Antibody Fv variants against a YdhG-like domain-containing protein

The target is a YdhG-like domain-containing protein from Micrococcales: MGEVSDYIAGLEAPDRDVMERIRARAVSLVPDAVEGVSYGMPALRYRDSPLLSIMKAKAHIGLYPYSPPVIEAVASELEGYSWAKGTIRFTPEHPLPDSLVDRIILLRRDEIDEKKKR

The starting Fv, with VH and VL each numbered sequentially: VH: EVQLVESGGGLVQPGGSLRLSCAASGFTVSSYIMNWVRQAPGKGLEWVGEIIVLGNSVTTHYAESVKGRFTISRDDSKNSLYLQMNSLKTEDTAVYYCARLGDWWRRILEGEPGEAPWGQGTTVTVSS VL: DIVMTQTPLSLSVTPGQPASISCKSSQSLLLFIGINLLNWVLQKPGQSPQRLIYEASNRDSGVPDRFSGSGSGTDFTLKISRVEAEDVGVYYCMQYYDLPTFGQGTKLEIK

Computed backbone of the complex, before any changes:
């Protein structure tokens, strides 16, 4: 068990279930990702860079792709969601579509891969 | 009121052990990154280690100077933090503080950085 | 570890005069959400440390407006526009971008 899995497992439904779904998709899409800690939060890490974090707040769940450019790239698909630099917010009652989650993850992966070529 | 109170300091011989306690009130210790920081006589502040609790996940990190000798733990039922110090050296002589040094997570999750309390400190003296 | 370097290490200031303390980090402290994870901490004589400035430029509650923080990335400054007797103590910059580290401290005295 890793830091992300252990964090999510300690949450109650429905938060646990929606967050675990996103974790599982990220690991499936980026099998080289490992669980760890980045900036004090549980994080999936890829090639020694933070890939994704998912955190429960009082009134919402936050998704953190560690990249303002990635969020800007999907901004047109975020109507109905609160978002800001570095952060996308949602609830179990209004979850992010799977296809949008996948796009965010793959965009961040590609960004990390591009930086490592330099 | 948010408050931290350290205890358990004292005189100990080199190679000895000591356990420090930090009791918190006004907030839940497992909801924040908690730190130990020390200050040798006449010297500056030195970070010792941290404990991060997020759901079922518990992560600790330590300064290289204490790694393998010091262990941070908590007791949620007493809302308390502990520093177990083993194989003590004279250079471990210091005032030891528990503190919240910053959780930028609280800024993201709640919109504010929150308080950054420090305890009053407890003195550890390691000498023969 | 991120090394924090303060200058000067000691200041002797006439009351009412300004003071300025520099803090440089060995790497950028600018987080991906656009904030700098740099605090200024004051330890008055005989007291525990207390945070003065968070995120490089924000004053904590109760901190007089004669204190101001500035800078971004690797270079940060704490300024006191008019030093008062109650400002004596040791000022530390510290980062929490990675495992926390402190500068060496700057002792402020009244001459």
């Amino acid at each position: 068990m890793g830091e992300v899995s252990d964090y999510i497992a300690g949450l109650e439904a429905p938060d646990r279930d929606v967050m675990e779904r996103i974790r599982a998709r990220a690991v499936s899409l980026v099998p080289d990702a490992v669980e760890g800690v980045s900036y004090g939060m549980p994080a999936l890490r890829y090639r020694d860079s933070p890939l994704l974090s998912i955190m429960k707040a009082k009134a919402h769940i936050g998704l953190y792709p560690y990249s303002p450019p990635v969020i800007e790239a999907v901004a047109s698909e975020l109507e109905g969601y609160s978002w800001a630099k570095g952060t996308i917010r949602f609830t179990p009652e209004h979850p992010l579509p799977d296809s949008l989650v996948d796009r965010i993850i793959l965009l961040r992966r590609d960004e990390i891969d591009e930086k490592k070529k330099r | 009121e948010v408050q931290l109170v350290e205890s358990g300091g004292g005189l100990v011989q080199p190679g000895g052990s000591l356990r420090l306690s930090c009791a918190a009130s006004g907030f839940t210790v497992s909801s924040y990154i908690m730190n130990w920081v020390r200050q040798a006589p006449g010297k500056g502040l030195e970070w010792v280690g941290e404990i991060i609790v997020l759901g079922n996940s518990v992560t600790t990190h330590y300064a290289e100077s204490v790694k393998g000798r010091f262990t941070i733990s908590r007791d949620d039922s007493k809302n308390s933090l502990y520093l177990q110090m083993n194989s003590l050296k004279t250079e471990d002589t210091a005032v030891y503080y528990c503190a919240r040094l910053g959780d930028w997570w609280r800024r993201i999750l709640e919109g504010e950085p929150g308080e950054a309390p420090w305890g009053q400190g407890t003195t550890v003296t390691v000498s023969s | 570890d991120i090394v924090m370097t303060q200058t000067p290490l000691s200041l002797s200031v006439t009351p009412g005069q300004p003071a300025s303390i520099s803090c440089k980090s060995s790497q950028s402290l600018l987080l991906f959400i656009g904030i700098n994870l740099l605090n200024w901490v004051l330890q008055k004589p005989g007291q525990s440390p207390q945070r003065l400035i968070y995120e490089a430029s924000n004053r904590d509650s109760g901190v007089p407006d004669r204190f101001s923080g500035s800078g971004s990335g690797t270079d940060f400054t704490l300024k006191i526009s008019r030093v008062e007797a109650e400002d004596v103590g040791v000022y530390y910059c510290m980062q929490y971008y990675d495992l926390p580290t402190f500068g060496q401290g700057t002792k402020l005295e009244i001459k």

All structures and binding outcomes described here come from computation, not measurement.

1. What happens on changing VH leucine 54 to glutamine in the starting design? Prediction: Binding is reduced, and the starting design remains the template. Leu54, in CDR-H2, lies against target Tyr7, Met41, Pro42 and Met55. The variant cannot be placed reliably on the target, but a polar amide is probably a poor match for this hydrophobic patch.

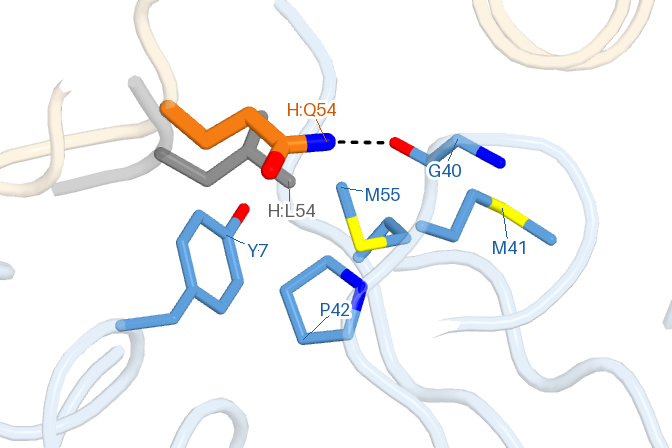
VH leucine 54 (gray) to glutamine (orange), with target Tyr7, Met41, Pro42 and Met55 in blue. The close-ups each come from a single predicted structure, whose polar contacts are dashed; the text follows the consensus of the predictions, so the two can differ.

2. How does the substitution of VL phenylalanine 32 to isoleucine fare? Prediction: The variant is expected to be a weaker binder than the template. Phe32, in CDR-L1, rests on target Tyr66 and Gly86. No dependable model shows where isoleucine would sit, though a flat ring may cover a tyrosine and a glycine better than a branched side chain does. Phe32 stays.

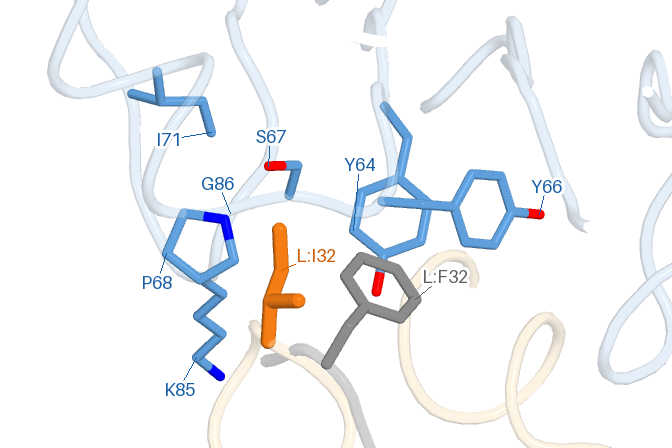
VL phenylalanine 32 to isoleucine, near target Tyr64, Tyr66 and Gly86.

3. What is the effect of changing VH threonine 59 to tryptophan? Prediction: Binding is reduced, so the template keeps threonine. This CDR-H2 residue only grazes target Glu3 and Val37. The much larger indole may not fit there, but the modelled complex is too uncertain to show it.

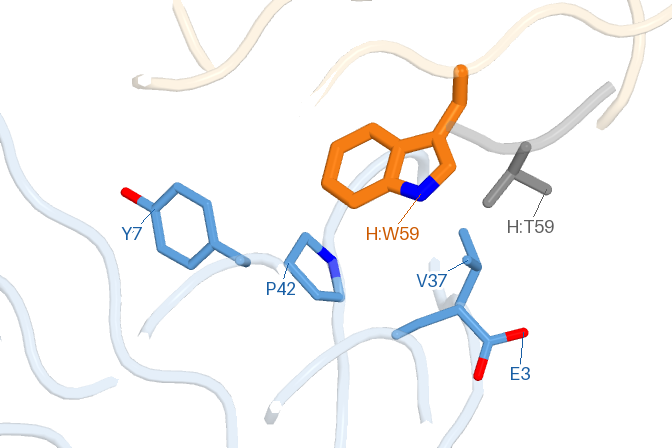
VH threonine 59 to tryptophan, near target Glu3 and Val37.

4. What about VL leucine 31 to tyrosine? Prediction: A weaker binder is expected, and leucine is retained. Leu31, in CDR-L1, sits against target Tyr39. The variant has no well-defined binding arrangement; one possibility is that a longer, rigid ring crowds the target's tyrosine.

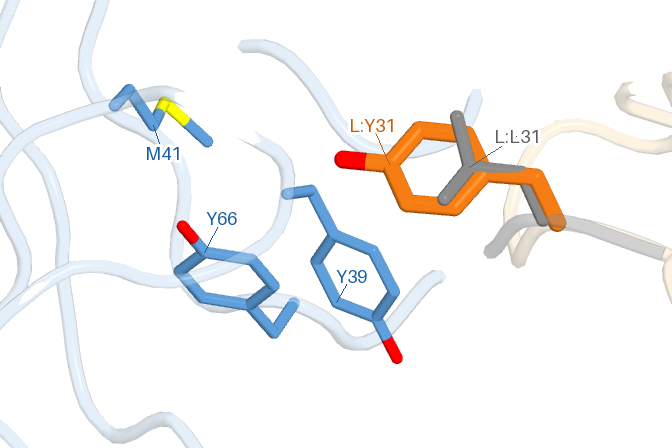
VL leucine 31 to tyrosine, overlaid on the template's pose, with target Tyr39, Met41 and Tyr66.

5. How does binding respond to changing VH leucine 54 to phenylalanine? Prediction: Binding is improved, and this variant becomes the template. Phe54 keeps leucine's contacts with target Tyr7, Met41, Pro42 and Met55 and also reaches Gly40. Unlike glutamine, it preserves the nonpolar character of the position, and its broader surface probably fills the patch more completely.

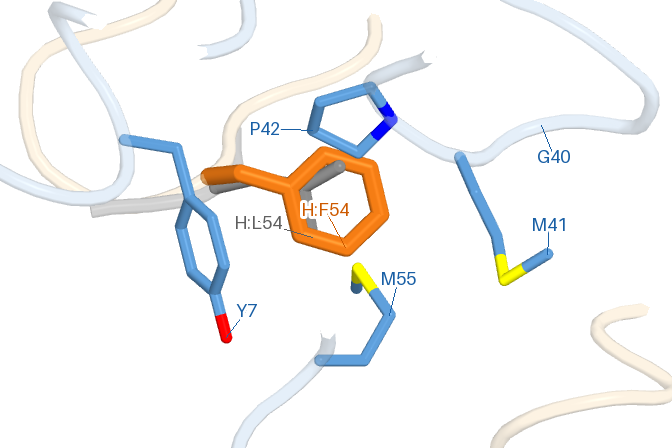
VH leucine 54 to phenylalanine, among target Tyr7, Gly40, Met41, Pro42 and Met55.

6. What follows from changing VH glycine 55 to methionine? Prediction: Binding is greatly reduced, and glycine stays. Gly55, in CDR-H2, just brushes target Tyr7. The variant's placement is unresolved, so the cause is open: there may be no room for a side chain, or the loop may need glycine's backbone flexibility.

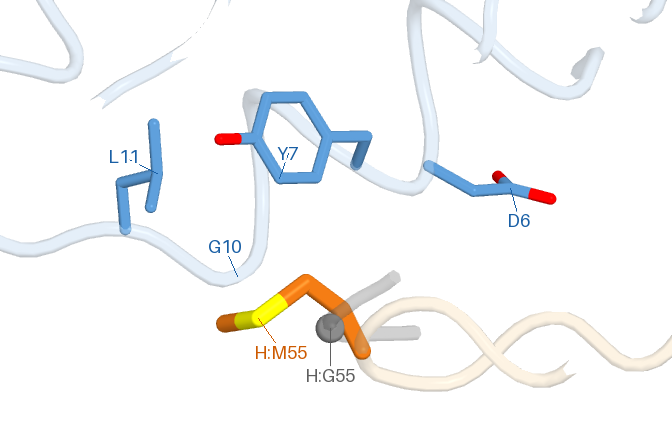
VH glycine 55 to methionine, near target Asp6, Tyr7, Gly10 and Leu11.

7. What if VH serine 57 to asparagine is combined with VL phenylalanine 32 to leucine? Prediction: This is expected to be a much weaker binder, and neither substitution is kept. In the template, Ser57 in CDR-H2 hydrogen-bonds to the backbone of target Glu3 and touches Glu3, Asp6 and Tyr7, while VL Phe32 meets target Tyr64, Tyr66 and Gly86. Enlarging the serine or removing the ring could each be costly, but the variant yields no reliable structure and the two effects cannot be separated.

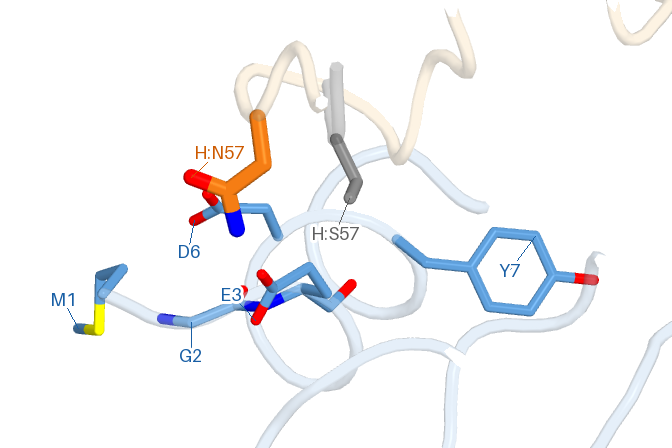
VH serine 57 to asparagine, overlaid on the template's pose, with target Glu3, Asp6 and Tyr7.

8. How do VL leucine 31 to tyrosine and VL phenylalanine 32 to leucine fare together? Prediction: Binding is sharply reduced, leaving the template as it is. The original pair spans target Tyr39, Tyr64, Tyr66 and Gly86, and the new pair's contacts cannot be assigned with confidence. Tyr31 is already unfavorable alone in variant 4, and losing the ring at position 32 may add to the cost, as variant 2 suggests.

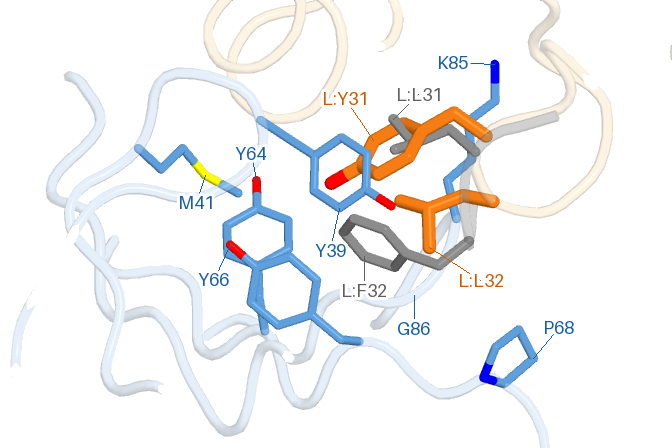
VL leucine 31 to tyrosine and phenylalanine 32 to leucine, near target Tyr39, Tyr64, Tyr66 and Gly86.

9. What does changing VH asparagine 56 to arginine do? Prediction: The variant is expected to be a much stronger binder and becomes the template. Asn56, in CDR-H2, lies against target Asp6, whereas Arg56 hardly reaches it. Nearby, VH Ser57 gains a hydrogen bond to Asp6, and VH Phe54 trades target Gly40 and Met55 for Glu3 and Val37. VL Tyr97 loses its hydrogen bond to target Tyr39. These contacts do not readily explain so large a gain, although a positive charge plausibly suits the acidic Glu3 and Asp6 of this target helix.

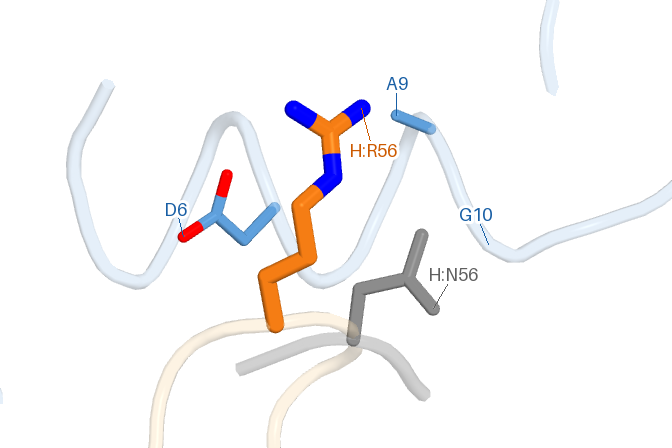
VH asparagine 56 to arginine, near target Asp6, Ala9 and Gly10.

10. What comes of changing VH phenylalanine 54 to histidine? Prediction: Binding is reduced, so Phe54 stays. Histidine keeps target Tyr7 and Pro42, picks up Met55 and hydrogen-bonds to the Gly40 backbone, but gives up Glu3, Val37 and Met41. VH Ser57 also loses its hydrogen bond to target Asp6. The smaller, more polar ring's new bond apparently does not repay the lost packing.

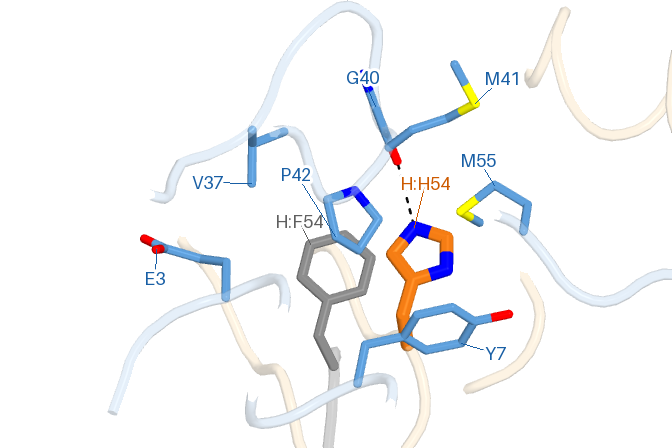
VH phenylalanine 54 to histidine, among target Tyr7, Val37, Gly40, Met41, Pro42 and Met55.

11. What happens when VH phenylalanine 54 to arginine is paired with VH serine 57 to tyrosine? Prediction: A far weaker binder is expected, and both substitutions are set aside. The template's Phe54 contacts target Glu3, Tyr7, Val37, Met41 and Pro42, and its Ser57 hydrogen-bonds to target Asp6. The variant cannot be positioned with any certainty. A charge in a mostly nonpolar patch, a bulky ring beside the helix, or both could be responsible.

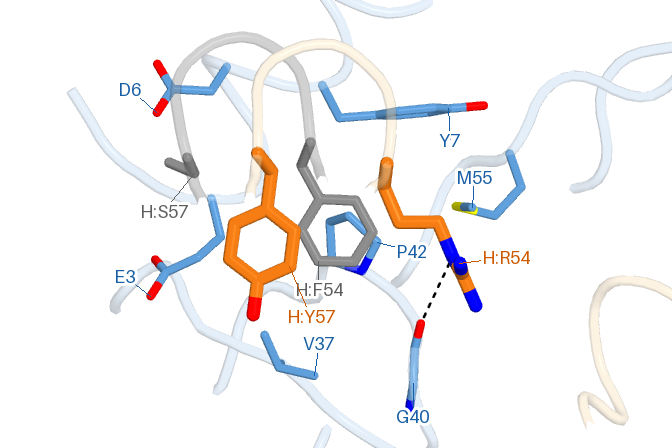
VH phenylalanine 54 to arginine and serine 57 to tyrosine, near target Glu3, Asp6, Tyr7 and Pro42.

12. What about VH glutamate 110 to leucine together with VH glycine 114 to tyrosine? Prediction: Binding is improved, and both CDR-H3 substitutions join the template. Glu110 touches target Ala57 and Lys58 and hydrogen-bonds to the backbone of Lys58, Ala59 and His60 and to the His60 side chain. Leu110 keeps only the Ala57 contact, and position 114 makes no lasting contact before or after. Elsewhere, VH Ser57 gains hydrogen bonds to the backbone of target Gly2 and Glu3, and VH Thr59 bonds to Glu3. VH Phe54 leaves target Val37, VH Trp104 stops packing against target Tyr39, and the VH Trp105 backbone loses its bond to target Tyr64. The Fv may settle more favorably against the helix, but neither substitution can be credited alone.

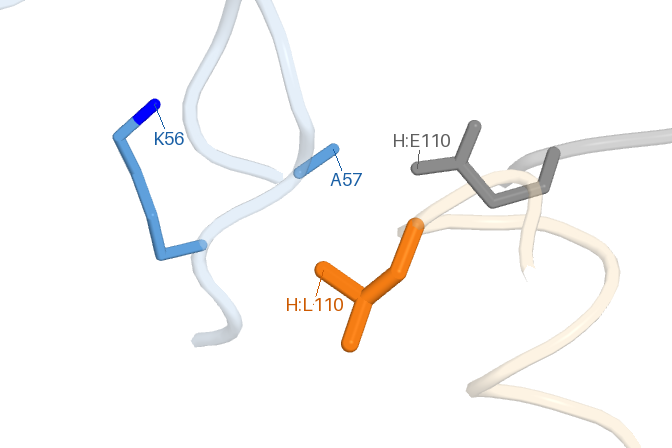
VH glutamate 110 to leucine, with the earlier binder overlaid on the new pose, near target Lys56 and Ala57.

13. How does the substitution of VH tryptophan 105 to phenylalanine affect binding? Prediction: It is greatly reduced, and tryptophan is retained. Trp105, in CDR-H3, lies on target Met41 and Met55 and hydrogen-bonds to the Gly40 backbone. Phenylalanine touches the same residues but lacks the indole NH needed for that bond. VH Ser57 and Thr59 also lose the bonds gained in variant 12, while VH Phe54 and Trp104 regain target Val37 and Tyr39, respectively. Packing alone seems unable to replace the hydrogen bonds.

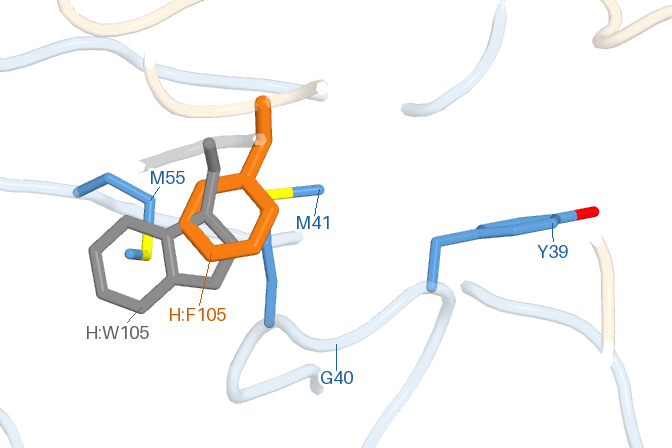
VH tryptophan 105 to phenylalanine, near target Tyr39, Gly40, Met41 and Met55.

14. What is the result of changing VH threonine 59 to arginine? Prediction: The variant is expected to be a much weaker binder, so Thr59 stays. Threonine hydrogen-bonds to target Glu3 and touches Val37. Arginine forms a salt bridge with Glu3, but VH Ser57 loses its packing on Glu3 and its bonds to the backbone of target Gly2 and Glu3. Added contacts from VH Phe54 to target Val37, and from VH Trp104 and Trp105 to target Tyr39, do not compensate. As with tryptophan here, a large side chain may disturb the fit of CDR-H2.

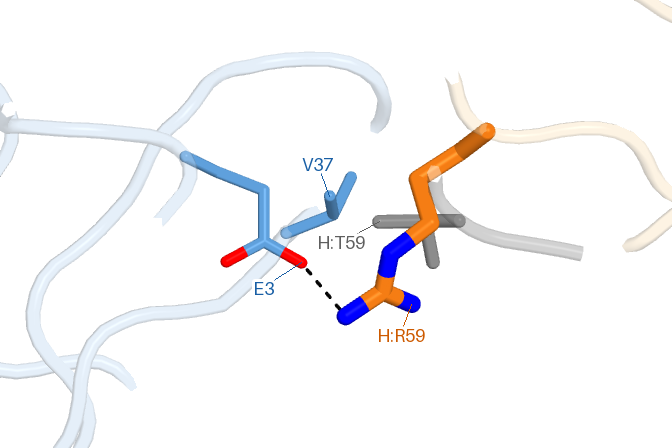
VH threonine 59 to arginine, near target Glu3 and Val37.

The best design overall is variant 12, which carries VH Phe54, Arg56, Leu110 and Tyr114. Its interface is modelled with confidence, and its predicted binding is greatly improved over the start.

Its sequence: VH: EVQLVESGGGLVQPGGSLRLSCAASGFTVSSYIMNWVRQAPGKGLEWVGEIIVFGRSVTTHYAESVKGRFTISRDDSKNSLYLQMNSLKTEDTAVYYCARLGDWWRRILLGEPYEAPWGQGTTVTVSS VL: DIVMTQTPLSLSVTPGQPASISCKSSQSLLLFIGINLLNWVLQKPGQSPQRLIYEASNRDSGVPDRFSGSGSGTDFTLKISRVEAEDVGVYYCMQYYDLPTFGQGTKLEIK

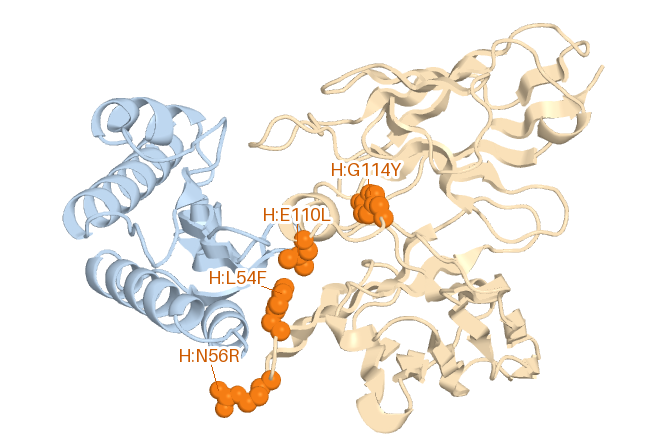
The final complex, with the target pale blue, the binder pale orange and side chains that differ from the start as orange spheres.

What does this target want from a binder? The predictions favor a nonpolar aromatic ring at VH 54, against target Tyr7, Met41 and Pro42. Along the target's acidic helix they favor arginine at VH 56, which forms a salt bridge with Asp6 in the final model, and small hydroxyl side chains at VH 57 and 59, which together bond to Gly2, Glu3 and Asp6.

In CDR-H3, VH Trp104 and Trp105 combine packing with hydrogen bonds to the backbone of target Tyr39 and Gly40, though only Trp105 is tested. VH Leu109 and Leu110 cover target Ala57, with Leu110 assessed only alongside Tyr114. In VL, the predictions favor leucine at 31, which joins Tyr97 on target Tyr39, and phenylalanine at 32, among target Tyr39, Tyr64 and Tyr66.

They disfavor polar residues at VH 54, bulk at VH 55 or 59, tyrosine at VL 31, and loss of the VL 32 ring or the VH 105 indole. They also caution against adding a hydrogen bond or salt bridge at the expense of neighboring contacts.